# Designing a minibinder against Grg1

The target is glucose-repressible protein Grg1, from Dikarya.

Target sequence: MESAKQAINYVSETIQGAASGASKETNKEIAKDNNVNVGTRLSAAKDAVGDKVDQTTHENKAEAHKQYAKA

Starting binder sequence: QTRALILINLYLNAFFLYKVEKSDNLTEEEVSIVKRTLKSIRRKLSRLKESFPEGSEDKKFVSRIIDDVEDMIDILEIIEEVLKDERRESQ

Here is the predicted structure of the unmutated complex.
């Protein structure tokens, strides 16, 4: 019961981390595009910062759920 | 050790978020300072990684933190280039 809840949460956090990572990469590509105006590039670069923080947060939560499931 | 590594990761995330994303007035100098700080932290983490046995969970975890720091540095290099381009456009 508890182990199954930890496994479900592990999968959920892993998916959310992957989504945040994909957003991060998209924003990095926008920020590097010289055809995009500088203001939009800066906004995208700052969004990539937020995406990185979100990605790491979800990955850490996923790892915590995995460790509890193994305990 | 694991608790200390978790705290380091939390501090890095908070540092990155509030110094960079939440900054209202991010300058090239501030980006350079944050990037140098992260590079120093990466060096210290690399030395810490060497202290753990191969295959240990602590070594794997510190390796993930190093990867996170490298990604943060990469994003800062992108921001630095955008800020340089902004400065050139205002010339």
């Amino acid at each position: 019961m508890e182990s199954a809840k930890q496994a479900i949460n592990y999968v959920s956090e892993t998916i959310q981390g992957a989504a945040s990572g994909a957003s991060k990469e998209t924003n990095k590509e926008i920020a590097k595009d010289n055809n995009v105006n500088v203001g939009t590039r800066l906004s995208a670069a700052k969004d990539a910062v937020g995406d990185k923080v979100d990605q790491t947060t979800h990955e850490n939560k996923a790892e915590a759920h995995k460790q509890y499931a193994k305990a | 050790q694991t608790r200390a590594l978790i705290l380091i990761n939390l501090y890095l995330n908070a540092f990155f978020l509030y110094k960079v994303e939440k900054s209202d007035n991010l300058t090239e100098e501030e980006v350079s300072i944050v990037k140098r700080t992260l590079k120093s932290i990466r060096r210290k983490l690399s030395r810490l990684k060497e202290s753990f046995p191969e295959g240990s969970e602590d070594k794997k975890f510190v390796s993930r933190i190093i990867d996170d720091v490298e990604d943060m540095i990469d994003i800062l290099e992108i921001i630095e280039e955008v800020l340089k381009d902004e400065r050139r456009e205002s010339q």

Every structure here is computed, and every verdict on binding is a prediction from the modeled interface, not a measurement.

## The faces of binder helices 1 and 3

Round 1 pairs F16Y with E21L, and computed binding goes down. On binder helix 1, Phe16 lies against the target's Val49 and Lys52, but tyrosine keeps no steady contact, perhaps because its hydroxyl fits poorly there. Leu21 still touches target Val49 and removes a negative charge near Asp47. Binder Asn9, Asn13 and Val20 lose contacts while Tyr18 gains some, suggesting that the helix shifts.

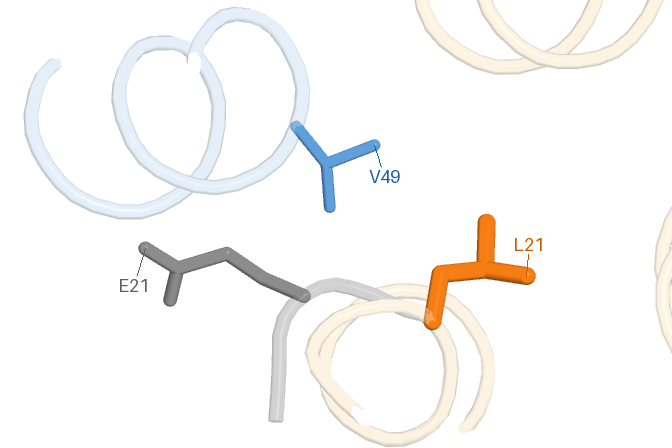
E21L beside target Val49, with the old binder laid onto the new pose; old side chains are gray, new ones orange and target residues blue. Throughout, dashed lines are the polar contacts of just the one model drawn; a bond that most other predictions lack is treated as absent in the text.

Round 2 makes I78F, V82Y and E86L on helix 3, and the design ranks far worse. Originally, Ile78 meets target Lys28, Ala31 and Lys32, Val82 meets Ala31, Arg41 and Leu42, and Glu86 meets Val38. The variant cannot be placed reliably, so crowding by the two rings is only a guess.

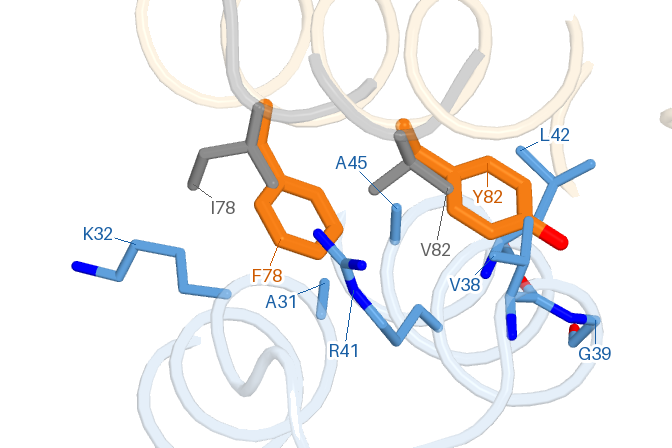
V82Y and I78F, laid onto the earlier pose, near target Ala31, Lys32, Arg41 and Leu42.

With D68P and V82A in round 3, predicted affinity decreases sharply, and the binding pose is uncertain. Proline removes the carboxylate that pairs with target Lys52 and probably disrupts helix 3. Alanine offers less surface than Val82 to the target's Ala31 and Leu42.

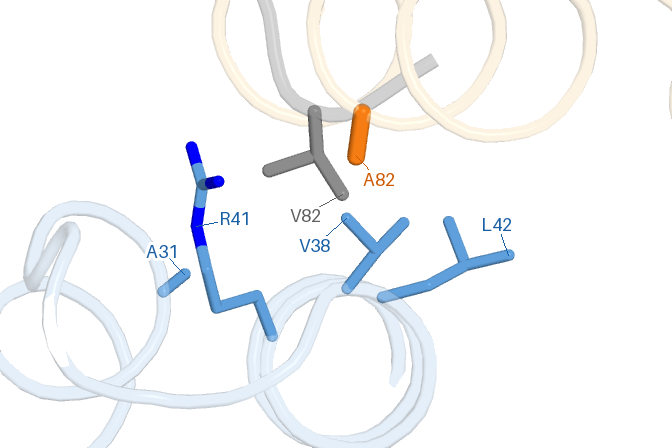
V82A among target Ala31, Val38, Arg41 and Leu42.

Round 4, F16L with D85E, gives a poorer predicted binder. Leucine fails to maintain the Phe16 ring's contacts with target Val49 and Lys52. Glu85 rests on target Val38 instead of forming Asp85's salt bridge to Arg41. Either loss could matter.

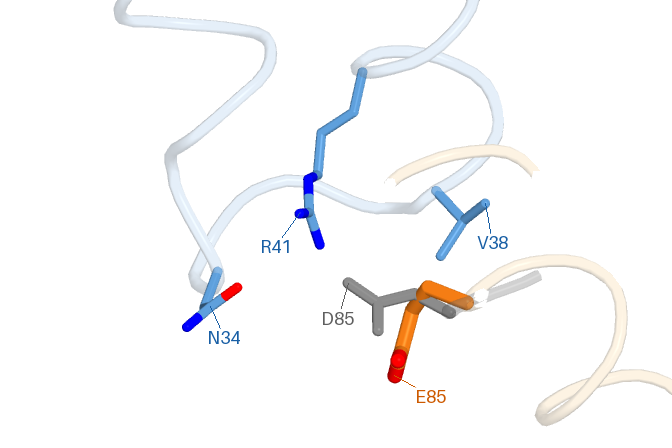
D85E near target Asn34, Val38 and Arg41.

## Around target Asn60 and Glu63

Round 5 combines T2V, R3L and M72E, and predicted affinity increases. Where Thr2 had no steady partner, Val2 nestles against target Glu63 and Gln67, although Leu3 stays unengaged. Glu72 lies against target Lys52, which methionine only grazed, and suits its positive charge. Binder Ile6, Phe61 and Arg64 also gain contacts. The credit cannot be divided, and all three mutations enter the incumbent, the best design so far.

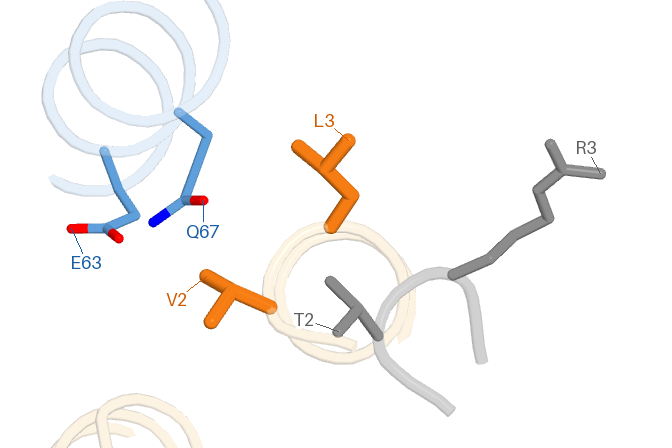
T2V and R3L near target Glu63 and Gln67.

In round 6, L10Q, L12I and K44L together are computed to be favorable and are carried forward. Gln10 brushes target Thr57 and Asn60, polar neighbors that may suit an amide better than leucine. Binder positions 12 and 44, the latter on helix 2, have no steady target contact before or after. The contacts do not really explain the gain.

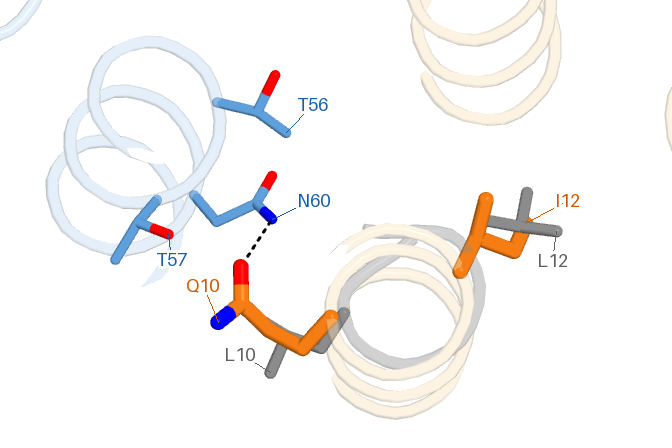
L10Q and L12I near target Thr56, Thr57 and Asn60.

## The lysine patch and the polar contacts

Round 7 tries D71E and I79L, and computed binding is about unchanged, so neither is kept. Like the aspartate, Glu71 forms salt bridges with target Lys24, Lys28 and Lys52, whose flexible side chains can presumably accommodate either acid. Leu79 covers target Ala45 as isoleucine did.

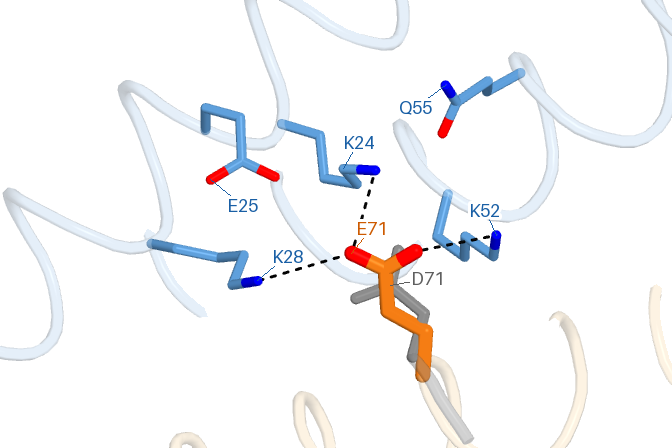
D71E among target Lys24, Glu25, Lys28 and Lys52.

The design from round 8, carrying Q10Y, F61S and D85Q, ranks worse. Tyr10 only skims target Asn60, and the small Ser61 gives up Phe61's contact with target Glu63. Gln85 touches target Val38 and hydrogen-bonds to Arg41 in place of the salt bridge. The lost ring is one plausible cause.

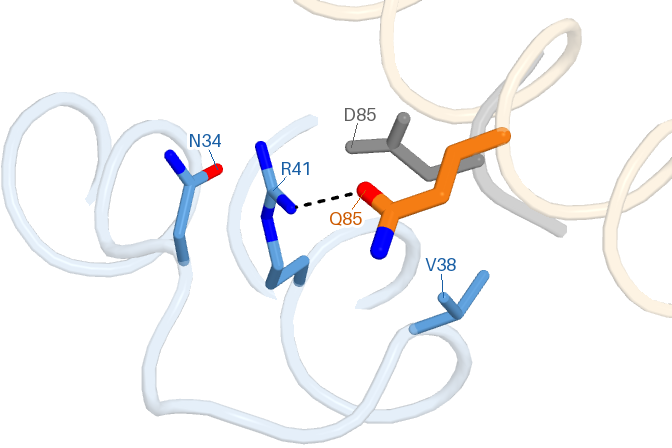
D85Q near target Asn34, Val38 and Arg41.

Round 9 introduces V2N, I6N and F61K, and computed binding goes down steeply. In the incumbent, these three hydrophobic residues surround target Glu63, with Val2 also reaching Gln67 and Ile6 reaching Asn60 and Ala64. Making them all polar yields no trustworthy pose. This region seems to need nonpolar cover, even though lysine could in principle pair with the glutamate.

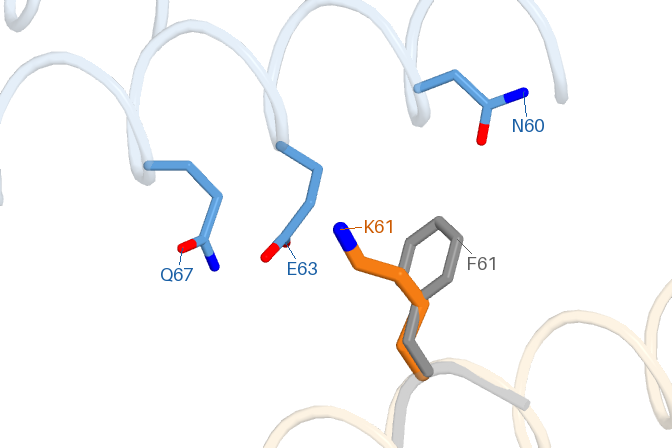
F61K, laid onto the earlier pose, near target Asn60, Glu63 and Gln67.

N9L and I78V, in round 10, make a much poorer predicted binder. Leucine cannot form Asn9's hydrogen bond to target Asn60, and binder Ile6, Asn13 and Phe16 also lose contacts. Val78, one carbon shorter than isoleucine, keeps target Lys32 but lets go of Lys28 and Ala31. Both helices therefore give something up.

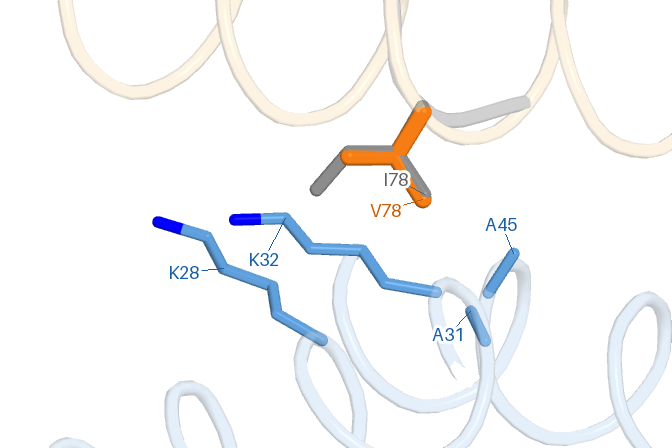
I78V near target Lys28, Ala31 and Lys32.

Round 11 brings F61Y, D71A and I78V, a set computed to be unfavorable. Tyr61 stays on target Glu63 and adds a hydrogen bond to Asn60. Ala71 still touches target Lys52 but forfeits the salt bridges to the lysine patch, and Val78 again falls short of Lys28. Those losses probably outweigh the new bond.

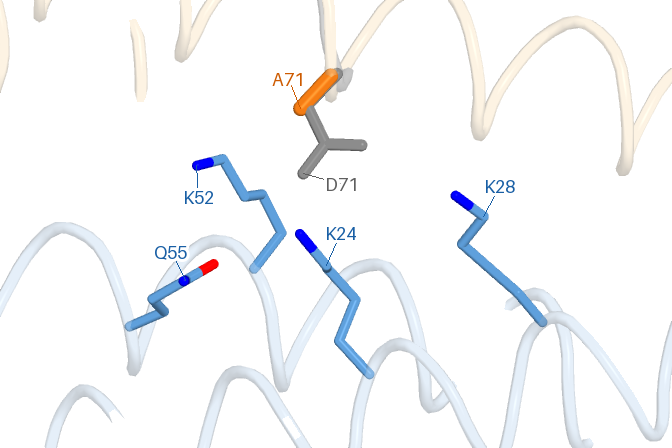
D71A among target Lys24, Lys28 and Lys52.

For round 12 the mutations are Q10M and D68M, and predicted affinity decreases. Met10 makes only glancing contact with target Asn60. Met68 lies along target Lys52 and Thr56 and removes a like charge near Glu59, but it sacrifices the Lys52 salt bridge, which may be worth more.

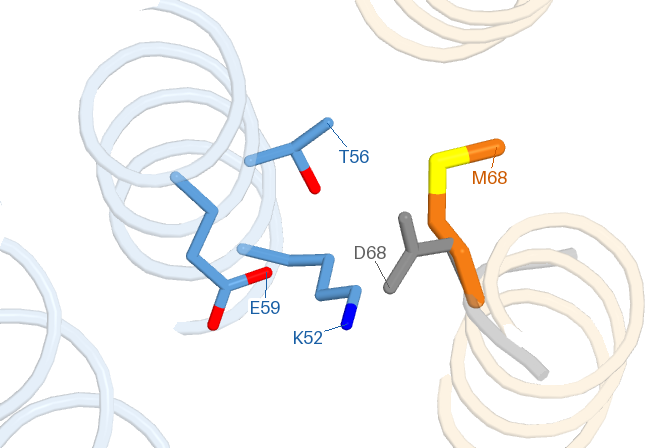
D68M near target Lys52, Thr56 and Glu59.

## The Val49 surface and the interface edges

Round 13 applies Q10S, F16L and F61N, and the result ranks worse than the incumbent. Ser10 hardly reaches target Thr56, Leu16 again detaches from Val49 and Lys52, and Asn61 leaves Glu63. Binder Ile6, Asn13 and Val20 lose contacts too. As in the earlier rounds that replace Phe16, helix 1 appears less well seated.

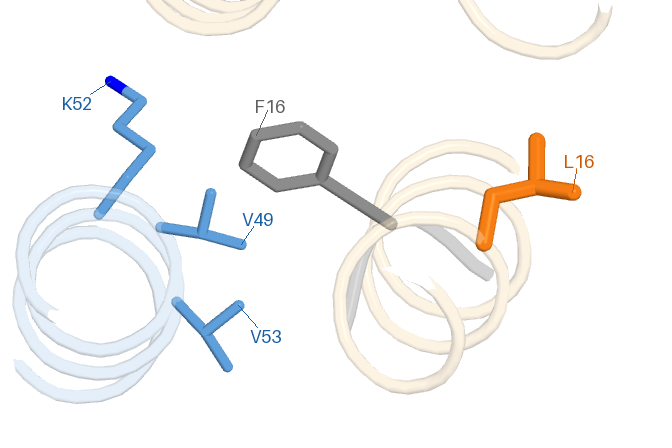
F16L near target Val49, Lys52 and Val53.

Round 14 tests F61Y with D85E; predicted affinity stays roughly level, and the incumbent stands. Tyr61 again adds a hydrogen bond to target Asn60, while Glu85 trades the Arg41 salt bridge for contact with Val38. Unless their effects cancel, both are tolerated, which points to their companion mutations as the trouble in rounds 4 and 11.

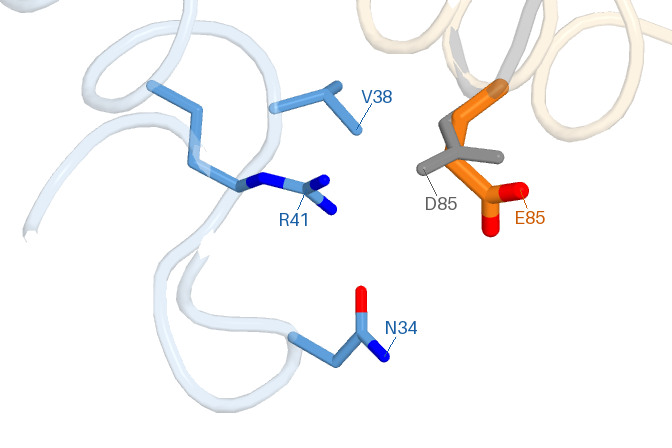
D85E beside target Asn34, Val38 and Arg41.

When round 15 makes F16W, E57F and D74A, computed binding goes down. The larger Trp16 finds no stable hold on target Val49 or Lys52, and contacts along helix 1 rearrange. Phe57 leans on target Gln67 but loses the glutamate's hydrogen bond to it and salt bridge to Lys70. Ala74 drops the salt bridge to target Lys28. Any of these could contribute.

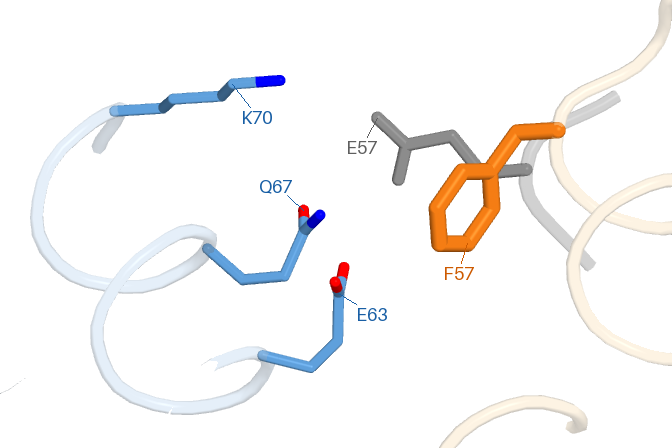
E57F near target Glu63, Gln67 and Lys70.

Round 16 consists of V2A, E21F and E89F, and produces a poorer predicted binder. Ala2 leaves target Glu63 and scarcely meets Gln67. Phe21 spreads from target Val49 onto Lys46 and Gly50, and Phe89 touches Val38 as the glutamate did. Shrinking Val2 is the visible loss, though the rings may carry costs that the contacts do not show.

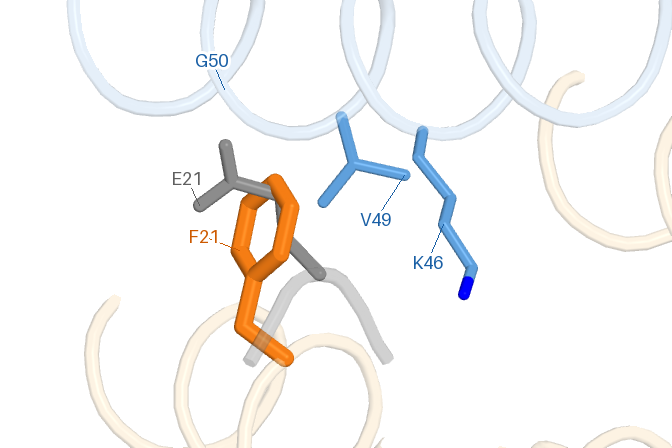
E21F over target Lys46, Val49 and Gly50.

In round 17, F16I, L17I and I75W are computed to be strongly unfavorable. Ile16 only grazes target Val49 and Val53, while Ile17 retains leucine's contact with Val53. Trp75 keeps target Lys24, Lys28 and Ala48 but exchanges Lys52 for Val49. Binder Asp71 loses its salt bridge to target Lys24, hinting that the bulky ring disturbs the lysine patch.

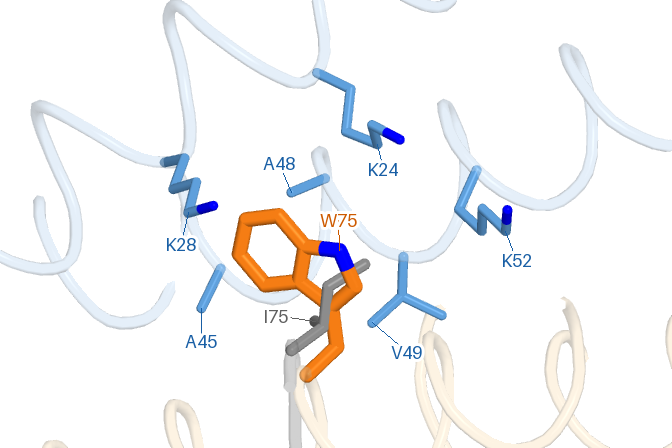
I75W among target Lys24, Lys28, Ala48, Val49 and Lys52.

Round 18 joins E21L and I79L, and predicted affinity increases greatly, making this the new incumbent. Leu21 removes the negative charge near target Asp47 and covers Lys46 as well as Val49. Leu79 stays on target Ala45. Binder Phe16 gains target Val53 and Ile75 gains Val49, although Leu83 leaves Leu42. Since I79L belonged to a neutral pair in round 7, E21L is the likelier driver, with its benefit perhaps masked by F16Y in round 1. Neither is tested alone.

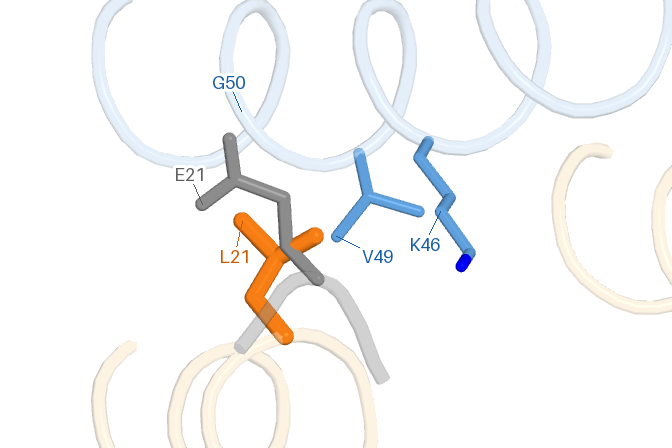
E21L near target Lys46, Val49 and Gly50.

## What the predictions favor for Grg1

The best design overall comes from round 18 and carries T2V, R3L, L10Q, L12I, E21L, K44L, M72E and I79L. It ranks far better than the start, and its interface is predicted with confidence.

Final binder sequence: QVLALILINQYINAFFLYKVLKSDNLTEEEVSIVKRTLKSIRRLLSRLKESFPEGSEDKKFVSRIIDDVEDEIDILEILEEVLKDERRESQ

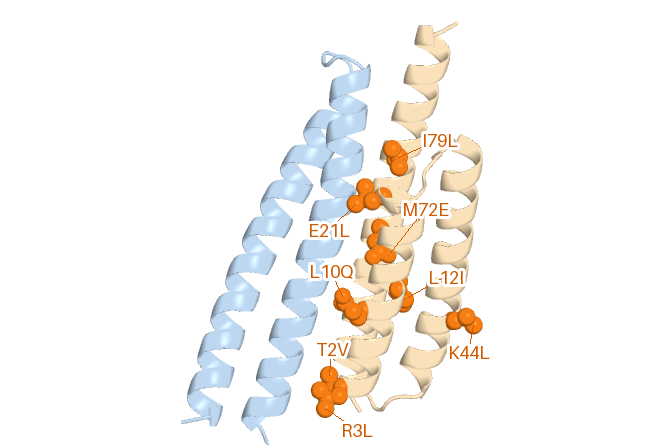
The final complex, with the target pale blue, the binder pale orange and side chains that differ from the start as orange spheres.

Because mutations always come in groups, preferences at single positions are inferences. The predictions favor hydrophobic cover over the target's Ala45, Ala48, Val49 and Val53, supplied by binder Phe16, Leu17, Val20, Leu21, Ile75 and Leu79. Every design that replaces Phe16, whether with tyrosine, tryptophan, leucine or isoleucine, ranks worse. Binder Ile78 and Val82 extend the cover toward target Ala31 and Leu42, and designs with larger or smaller residues there also fall behind.

The target's Lys24, Lys28 and Lys52 appear to want acids, at binder positions 68, 71, 72 and 74, with either aspartate or glutamate serving at 71. The salt bridge from binder Asp85 to target Arg41 looks more dispensable.

Around target Asn60, Glu63 and Gln67, the predictions favor nonpolar Val2 and Ile6 on the binder, an aromatic ring at 61, and amides at 9 and 10, both of which hydrogen-bond to Asn60 in the final model.

The changes to avoid, by these predictions, are a proline within helix 3, bulky rings at binder positions 75, 78 and 82, loss of the acids facing the lysine patch, and polar replacements for the hydrophobic cluster around target Glu63.